Notebook on a nanobody for an ASCH domain-containing protein

Near the C-terminal end of this target, two lysines stand side by side in a strand, with isoleucine before them and valine after. The first is the site's most distinctive residue: its tip carries a positive charge, while the long stem beneath is greasy, so it can meet a partner through either. The target is an ASCH domain-containing protein, and the sequence used here may be one domain of it.

Target sequence: MDKLFKMHTFNIDKKWLDLIKSGEKKSEIRRYYLPLEGKKVGLMNNDTDKIELIITIGIILDLKELEPEDLELIFEEAKIDEEFKKYYPCNYLYTIKKVETVH

The lysine is Lys97, in the run Thr95-Ile96-Lys97-Lys98-Val99. The binder is a nanobody, which usually grips its target through three loops, CDR1 to CDR3. All edits below are in the nanobody, and each trial starts from the best design so far.

Starting nanobody: QVQLQESGGGSVQAGGSLRLSCVASGSDLSIFNVDWYRQAPGKQRELVAGILTRGVAGYGDFVKGRFTISRDNAKNTVYLQMDSLKPEDTAVYYCAAPRLLGVNNNLEYWGHGTQVTVSS

Predicted structure:
């Protein structure tokens, strides 16, 4: 019997991973909705294919339903600049309530 | 140091409504995101709703528009309006004020909970 618990994983570039480690980046923006409210997610470094952080997801927001002034605050908290917004489909914001090392 | 206190719980029939309050003392709640959680006997706590410092709100998918979270920073209070209540909503409801400070530096304040019981 396999007793290992499977946890959802997000692939992420080192730049963003480092901002989450420091507490500066407090949310993650993704294209698709997954029902991860209150659940743990592993953050996998795209360069190493290793999970380096475990985060706990808070509320998840559908960004298409927000007013522009709210969106600016959301992007600031996610550390997303204008260049990224042009090329990445920013549909859902996954707020982060807790950040832990894998160990 | 922040202290949180829930109120407004009680017993209602299915289809009824309740409004929960989470009042903070010891600090200004306006600088915190605030979440509502619930926990039924034998189950893990689950996130019901959250509200960001600037008032943007989000909900767990099971809420389906039945609950509304709001904040009144002048009263240092966050509310959870619960409508169309179902027996499966029976749980202890907690408010929490998490503050993310970095890896393994997570601060989280919790209230003591308020019981909500929904009869069929």
């Amino acid at each position: 019997m396999d007793k290992l618990f499977k946890m959802h994983t997000f692939n992420i570039d080192k730049k963003w991973l480092d901002l989450i480690k420091s507490g500066e980046k407090k949310s993650e923006i993704r294209r698709y909705y997954l029902p991860l409210e209150g659940k743990k997610v592993g953050l996998m470094n795209n360069d190493t294919d290793k999970i380096e952080l475990i985060i706990t997801i808070g509320i998840i927001l559908d960004l298409k339903e927000l007013e522009p002034e709210d969106l600016e605050l959301i992007f600031e908290e996610a550390k997303i600049d204008e260049e990224f917004k042009k090329y990445y489909p920013c549909n859902y914001l996954y707020t982060i309530k807790k950040v832990e090392t894998v160990h | 140091q922040v202290q949180l206190q829930e109120s407004g719980g009680g017993s209602v029939q299915a289809g009824g409504s309740l409004r929960l309050s989470c009042v903070a003392s010891g600090s200004d709640l306006s600088i915190f995101n605030v979440d509502w959680y619930r926990q039924a006997p034998g189950k893990q706590r689950e996130l019901v709703a959250g509200i960001l410092t600037r008032g943007v709100a989000g909900y767990g998918d099971f809420v389906k528009g039945r609950f509304t979270i709001s904040r009144d920073n002048a009263k240092n209070t966050v509310y959870l309006q619960m409508d169309s209540l179902k027996p499966e909503d029976t749980a202890v409801y907690y408010c929490a004020a998490p503050r993310l400070l970095g890896v393994n530096n997570n601060l989280e304040y919790w209230g003591h909970g308020t019981q909500v019981t929904v009869s069929s």

Structures and outcomes alike are computed; nothing here was measured in an assay. The model could not settle on a dependable placement for the starting nanobody, so its contacts with the target are unknown.

Trial 1. The edits were Arg54→Asn, in CDR2, plus Leu101→Val, in CDR3. The first swaps a long positive side chain for a short neutral one; the second trims a greasy one. No reliable contacts were known for either old residue. The pair is less likely to bind, by the model, and the starting design was kept. The new placement was uncertain too, so the contacts do not explain the result, and the two edits cannot be told apart.

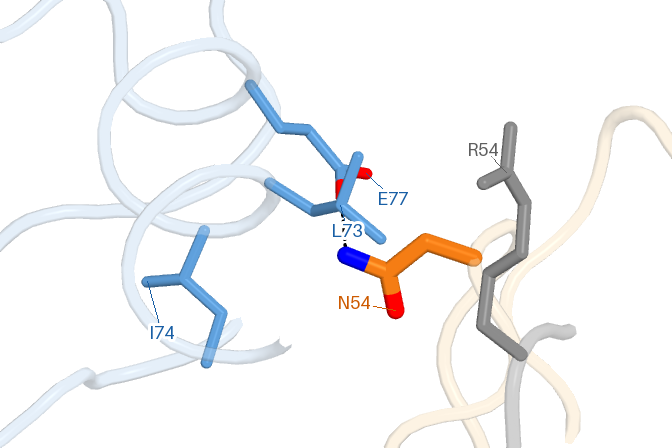
Close-up of Arg54→Asn with target residues Leu73, Ile74 and Glu77; the old side chain is gray, the new one orange and the target's residues blue. The close-ups each come from a single predicted structure, whose polar contacts are dashed; the discussion ignores those that don't recur across predictions.

Trial 2. The edit was Glu108→Gln, late in CDR3. It keeps nearly the same size and shape but removes a negative charge. What Glu108 touched was not known with confidence. The edit is predicted to be harmful, and the best design so far did not change. No trustworthy contacts emerged for Gln108. One possible reason is the lost charge, since the target has many lysines.

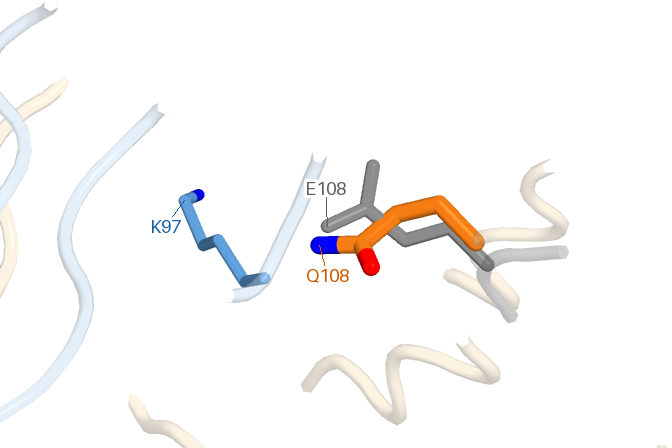
Close-up of Glu108→Gln with target residue Lys97.

Trial 3. The edits were Leu52→Phe, in CDR2, plus Glu108→Ser, in CDR3. One enlarges a greasy side chain with an aromatic ring; the other replaces an acid with a small polar group. Neither old residue had an established partner on the target. Predicted binding is reduced, and the pair was dropped. The model again gave no firm placement, so the loss cannot be assigned to either edit.

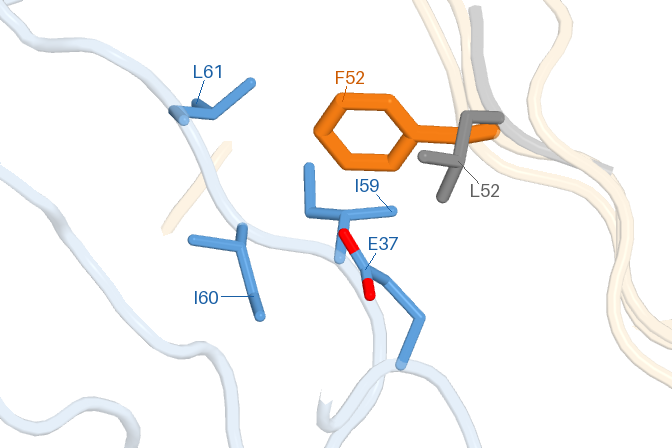
Close-up of Leu52→Phe, the old binder laid onto the new pose, with target residues Glu37, Ile59, Ile60 and Leu61.

Trial 4. The edit was Leu101→Gln, in the middle of CDR3, putting a polar amide where a greasy side chain had been. Leu101 had no known contact with the target. By the model's ranking the edit is deleterious, and Leu101 stayed. Gln101 gained no dependable contact either. The contacts leave the result unexplained; a greasy residue here may instead help the loop hold its shape.

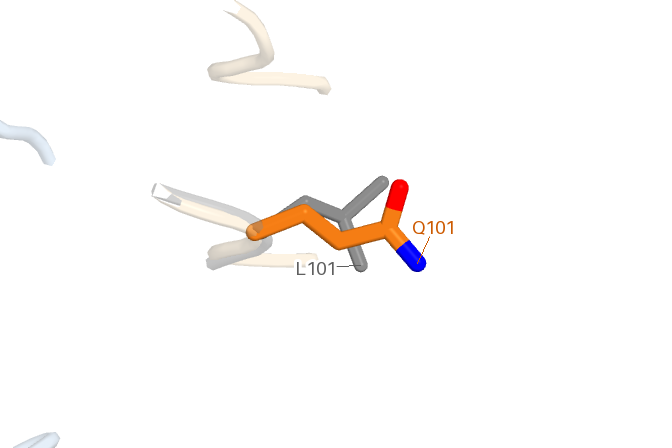
Close-up of Leu101→Gln, with no target residue close enough to be drawn.

Trial 5. The edits were Gly50→Lys, at the start of CDR2, plus Leu100→Phe, in CDR3. The first adds a long, charged side chain where there was none; the second adds an aromatic ring. The old residues' contacts were unknown. The double edit is predicted to be harmful, and neither change was carried forward. With no firm placement before or after, the model does not show which one did the damage.

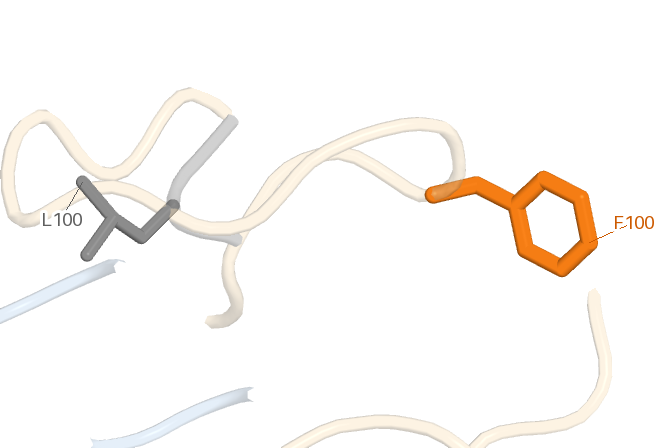
Close-up of Leu100→Phe, the old binder laid onto the new pose, with no target residue close enough to be drawn.

Trial 6. The edit was Val103→Glu, in CDR3, exchanging a compact greasy side chain for a longer, negatively charged one. Val103's surroundings at the interface were not yet established. This version is less likely to bind, by the model, so Val103 was retained. Glu103 had no reliable contacts to examine. A plausible reason is that the position does not suit a charged group of that size.

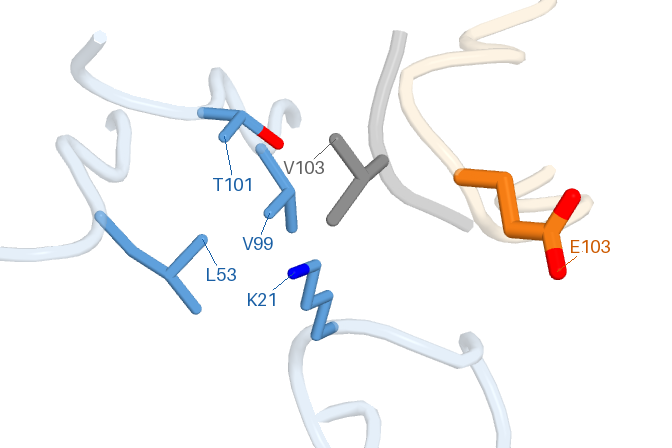
Close-up of Val103→Glu with target residues Lys21, Leu53, Val99 and Thr101.

Trial 7. The edit was Gly58→Tyr, in CDR2, giving a residue with no side chain a large aromatic one. Gly58 had no contact that could be named with confidence. Predicted binding is reduced, and the glycine remained. Tyr58 was not placed dependably either. The added bulk may be what the position resists, though the contacts cannot confirm it.

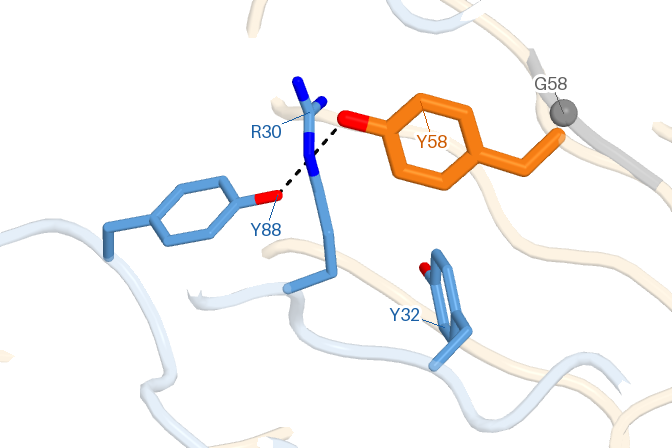
Close-up of Gly58→Tyr, the old binder laid onto the new pose, with target residues Arg30, Tyr32 and Tyr88.

Trial 8. The edit was Asn104→Ser, in CDR3, replacing a polar amide with a smaller hydroxyl. Asn104's partners were unknown at this stage. The edit is predicted to be about neutral, and because it brought no gain, the best design so far kept Asn104. Ser104 had no dependable contacts. Both side chains are small and polar, which may be why the model hardly separates them.

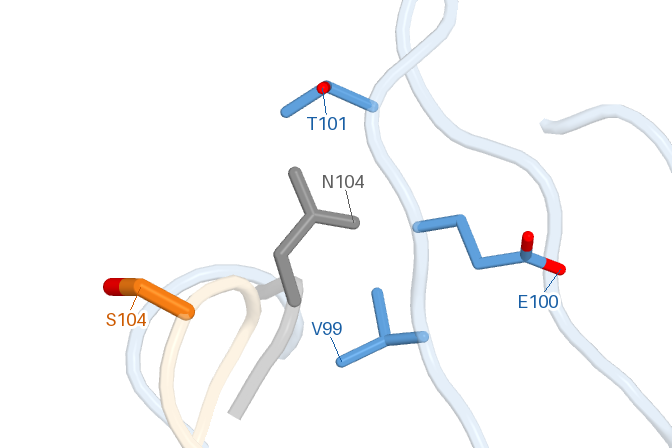
Close-up of Asn104→Ser with target residues Val99, Glu100 and Thr101.

Trial 9. The edit was Leu52→Phe, now without any change at Glu108. It tests the larger, aromatic side chain in CDR2 by itself. Leu52 still had no established contacts. The single edit is predicted to be deleterious, so Leu52 was kept. Phe52 was not confidently placed. Since both residues are greasy, the extra size is the likelier problem.

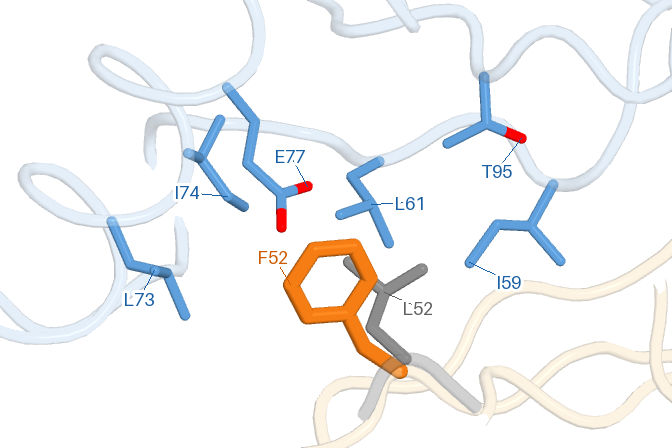
Close-up of Leu52→Phe with target residues Ile59, Leu61, Leu73, Ile74, Glu77 and Thr95.

Trial 10. The edit was Leu52→Asn, at the same CDR2 position, this time making the side chain polar. As before, the model had no trusted contacts for Leu52. The design with Asn52 is less likely to bind, by the model, and leucine stayed once more. No firm contacts appeared for Asn52. The likely cost is the loss of a greasy surface.

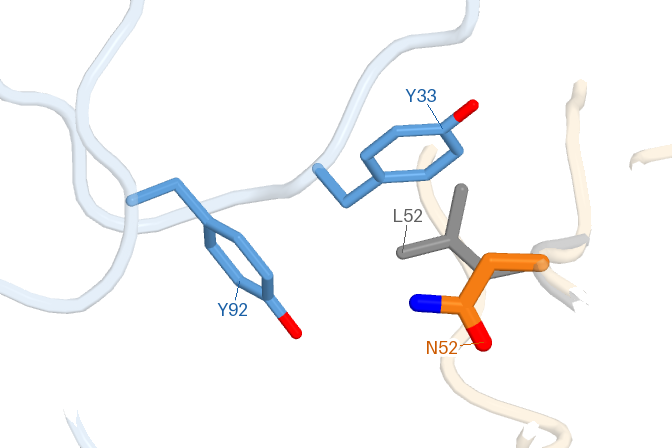
Close-up of Leu52→Asn, the old binder laid onto the new pose, with target residues Tyr33 and Tyr92.

Trial 11. The edit was Leu100→Val, in CDR3, a modest trim from one greasy side chain to a more compact one. Leu100 had no contacts the model could vouch for. Predicted binding is greatly improved, and Val100 entered the best design so far. The complex now had a confident placement, with Val100 resting against the target's Ile96, Lys97, Lys98 and Val99. A compact greasy side chain probably suits this strand, whose lysine stems are themselves greasy.

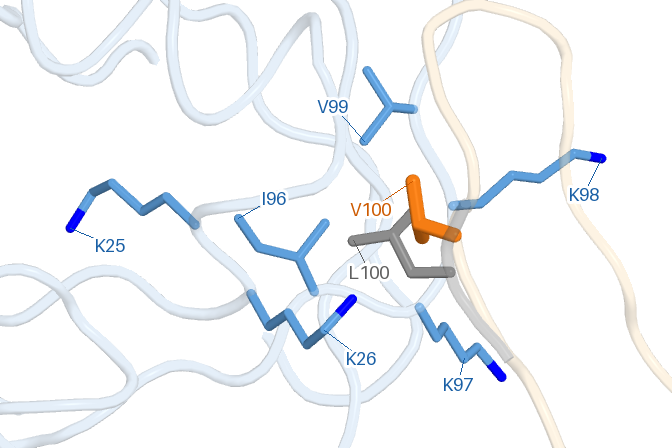
Close-up of Leu100→Val with target residues Lys25, Lys26, Ile96, Lys97, Lys98 and Val99.

Trial 12. The edits were Val100→Glu plus Gly102→Leu, both in CDR3. Val100 lay against Ile96, Lys97, Lys98 and Val99, while Gly102 made only light contact with the target's Lys21, Ser22, Gly23 and Val99. Together the edits are predicted to be severely harmful, and both were rejected. The confident placement disappeared, taking the known contacts with it. Nearby lysines did not make the acid a success, but the added bulk at 102 may share the blame.

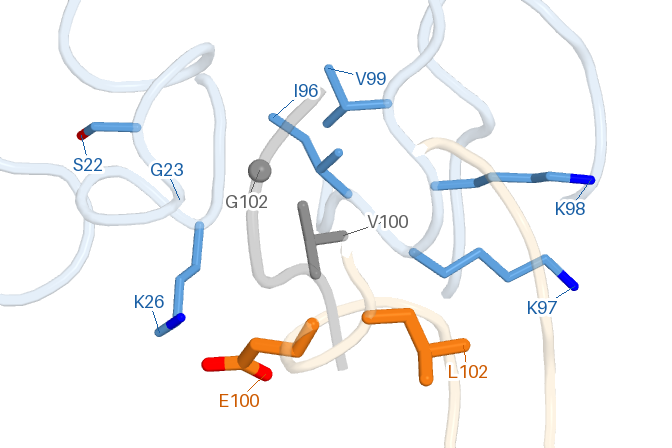
Close-up of Val100→Glu plus Gly102→Leu, the variant laid onto the earlier design's pose, with target residues Ser22, Gly23, Lys26, Ile96, Lys97, Lys98 and Val99.

Trial 13. The edit was Pro98→Tyr, at the start of CDR3, replacing a small ring with a large aromatic one. Pro98 already rested on the target's Lys97. The edit is predicted to be beneficial, and Tyr98 was carried forward. Tyr98 stayed on Lys97, Leu52 came to rest on Thr95, and Val100 gave up Ile96. The likely reason is that an aromatic ring offers lysine more surface, and pairs well with its positive charge.

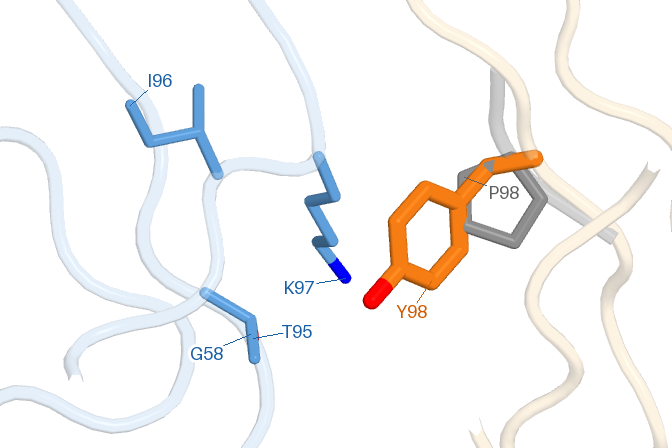
Close-up of Pro98→Tyr with target residues Gly58, Thr95, Ile96 and Lys97.

Trial 14. The edit was Tyr98→Glu, exchanging the aromatic ring for an acid at the same position. Tyr98 was resting on Lys97. Predicted binding is reduced, and the best design so far kept Tyr98. Glu98 still touched Lys97, but no salt bridge formed between them. Elsewhere, Tyr37 reached Lys97, Val56 reached Leu61 and Glu108 formed a salt bridge with Lys97, while Leu47 lost Ile59. Those gains evidently did not make up for the missing ring.

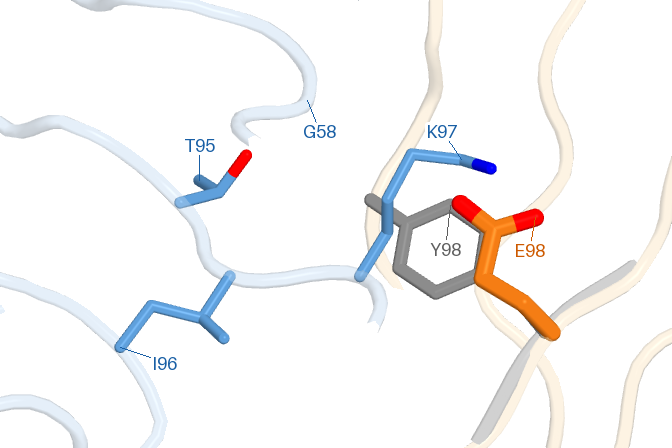
Close-up of Tyr98→Glu with target residues Gly58, Thr95, Ile96 and Lys97.

Trial 15. The edit was Tyr59→Ile, in CDR2, trading an aromatic side chain for a smaller greasy one. Tyr59 had no lasting contact with the target. The change is predicted to be harmless but no better, so Tyr59 stayed. Ile59 had no steady contact either, though the binder's Lys64 picked up a salt bridge with the target's Glu65. A residue that scarcely meets the target would be expected to tolerate such a swap.

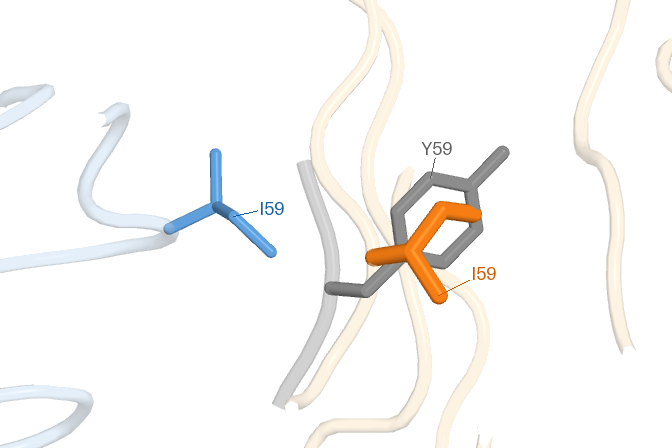
Close-up of Tyr59→Ile with target residue Ile59.

Trial 16. The edits were Arg54→Ile, in CDR2, plus Val103→Ala, in CDR3. Arg54 lay against the target's Leu73 and formed a salt bridge with Glu76. Val103 shared a backbone-to-backbone hydrogen bond with Lys21 and touched Lys21, Leu53, Glu100 and Thr101. The pair is more likely to bind, by the model, and became the best design so far. Ile54 met Leu73 and Ile74; Ala103 kept the hydrogen bond but touched only Lys21, and Asn104 moved against Thr101. A greasy side chain suits the Leu73 and Ile74 patch, but the gain belongs to the pair.

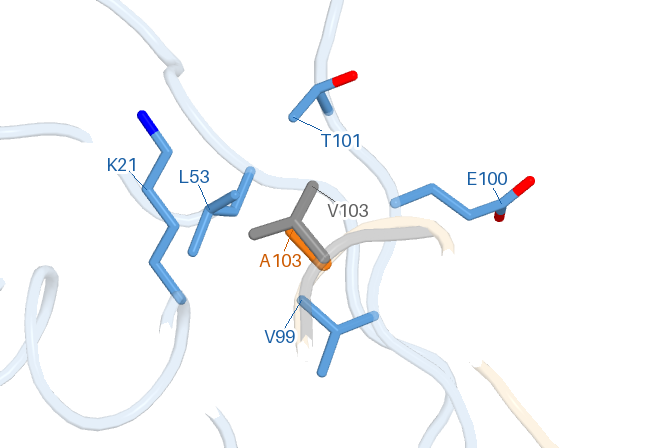
Close-up of Val103→Ala with target residues Lys21, Leu53, Val99, Glu100 and Thr101.

The best design overall came from trial 16. It carries Arg54→Ile, Pro98→Tyr, Leu100→Val and Val103→Ala, and its predicted binding is far better than the starting nanobody's.

Final design: QVQLQESGGGSVQAGGSLRLSCVASGSDLSIFNVDWYRQAPGKQRELVAGILTIGVAGYGDFVKGRFTISRDNAKNTVYLQMDSLKPEDTAVYYCAAYRVLGANNNLEYWGHGTQVTVSS

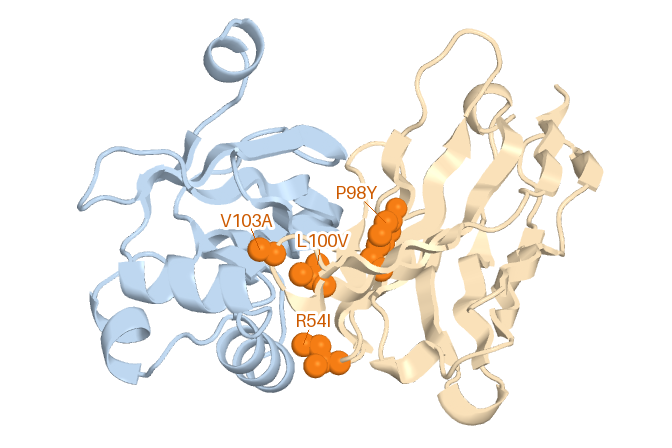
The whole final complex, with the target pale blue, the binder pale orange and the side chains that differ from the start shown as orange spheres.

What this target wants from a binder, as far as the predictions go, is a CDR3 that lines the strand from Lys97 to Thr101 and a greasy CDR2 beside it. At 98 they favor an aromatic side chain over Lys97; tyrosine outranked both proline and glutamate. At 100 they favor compact, greasy valine over leucine. Phenylalanine and glutamate also fared badly there, but each came with a second edit.

Position 103 appears to want something small and uncharged: alanine keeps the backbone link to Lys21, whereas glutamate lowered the ranking. Asn104 and Asn106 supply polar contacts in the final model, the former with Val99 and Thr101, the latter with Lys98 and Val99. Serine at 104 looked neutral, but only before a confident placement existed, and 106 was never varied.

In CDR2, leucine is favored at 52, where it meets Thr95; both a larger ring and a polar amide did worse. Isoleucine at 54 suits Leu73 and Ile74, though its benefit was never separated from that of Ala103. Val56 adds greasy contact with Leu66, Asp70 and Ile74, and the framework's Tyr37 and Leu47 help at Lys97 and around Ile59; none of these three was tested.

The predictions advise against bulk at Gly58, a polar side chain at Leu101 and loss of the acid at Glu108, even though the last two have no listed contact in the final model. They also caution against assuming that an acid placed near a lysine will help: Glu98 touched Lys97 and still ranked below tyrosine.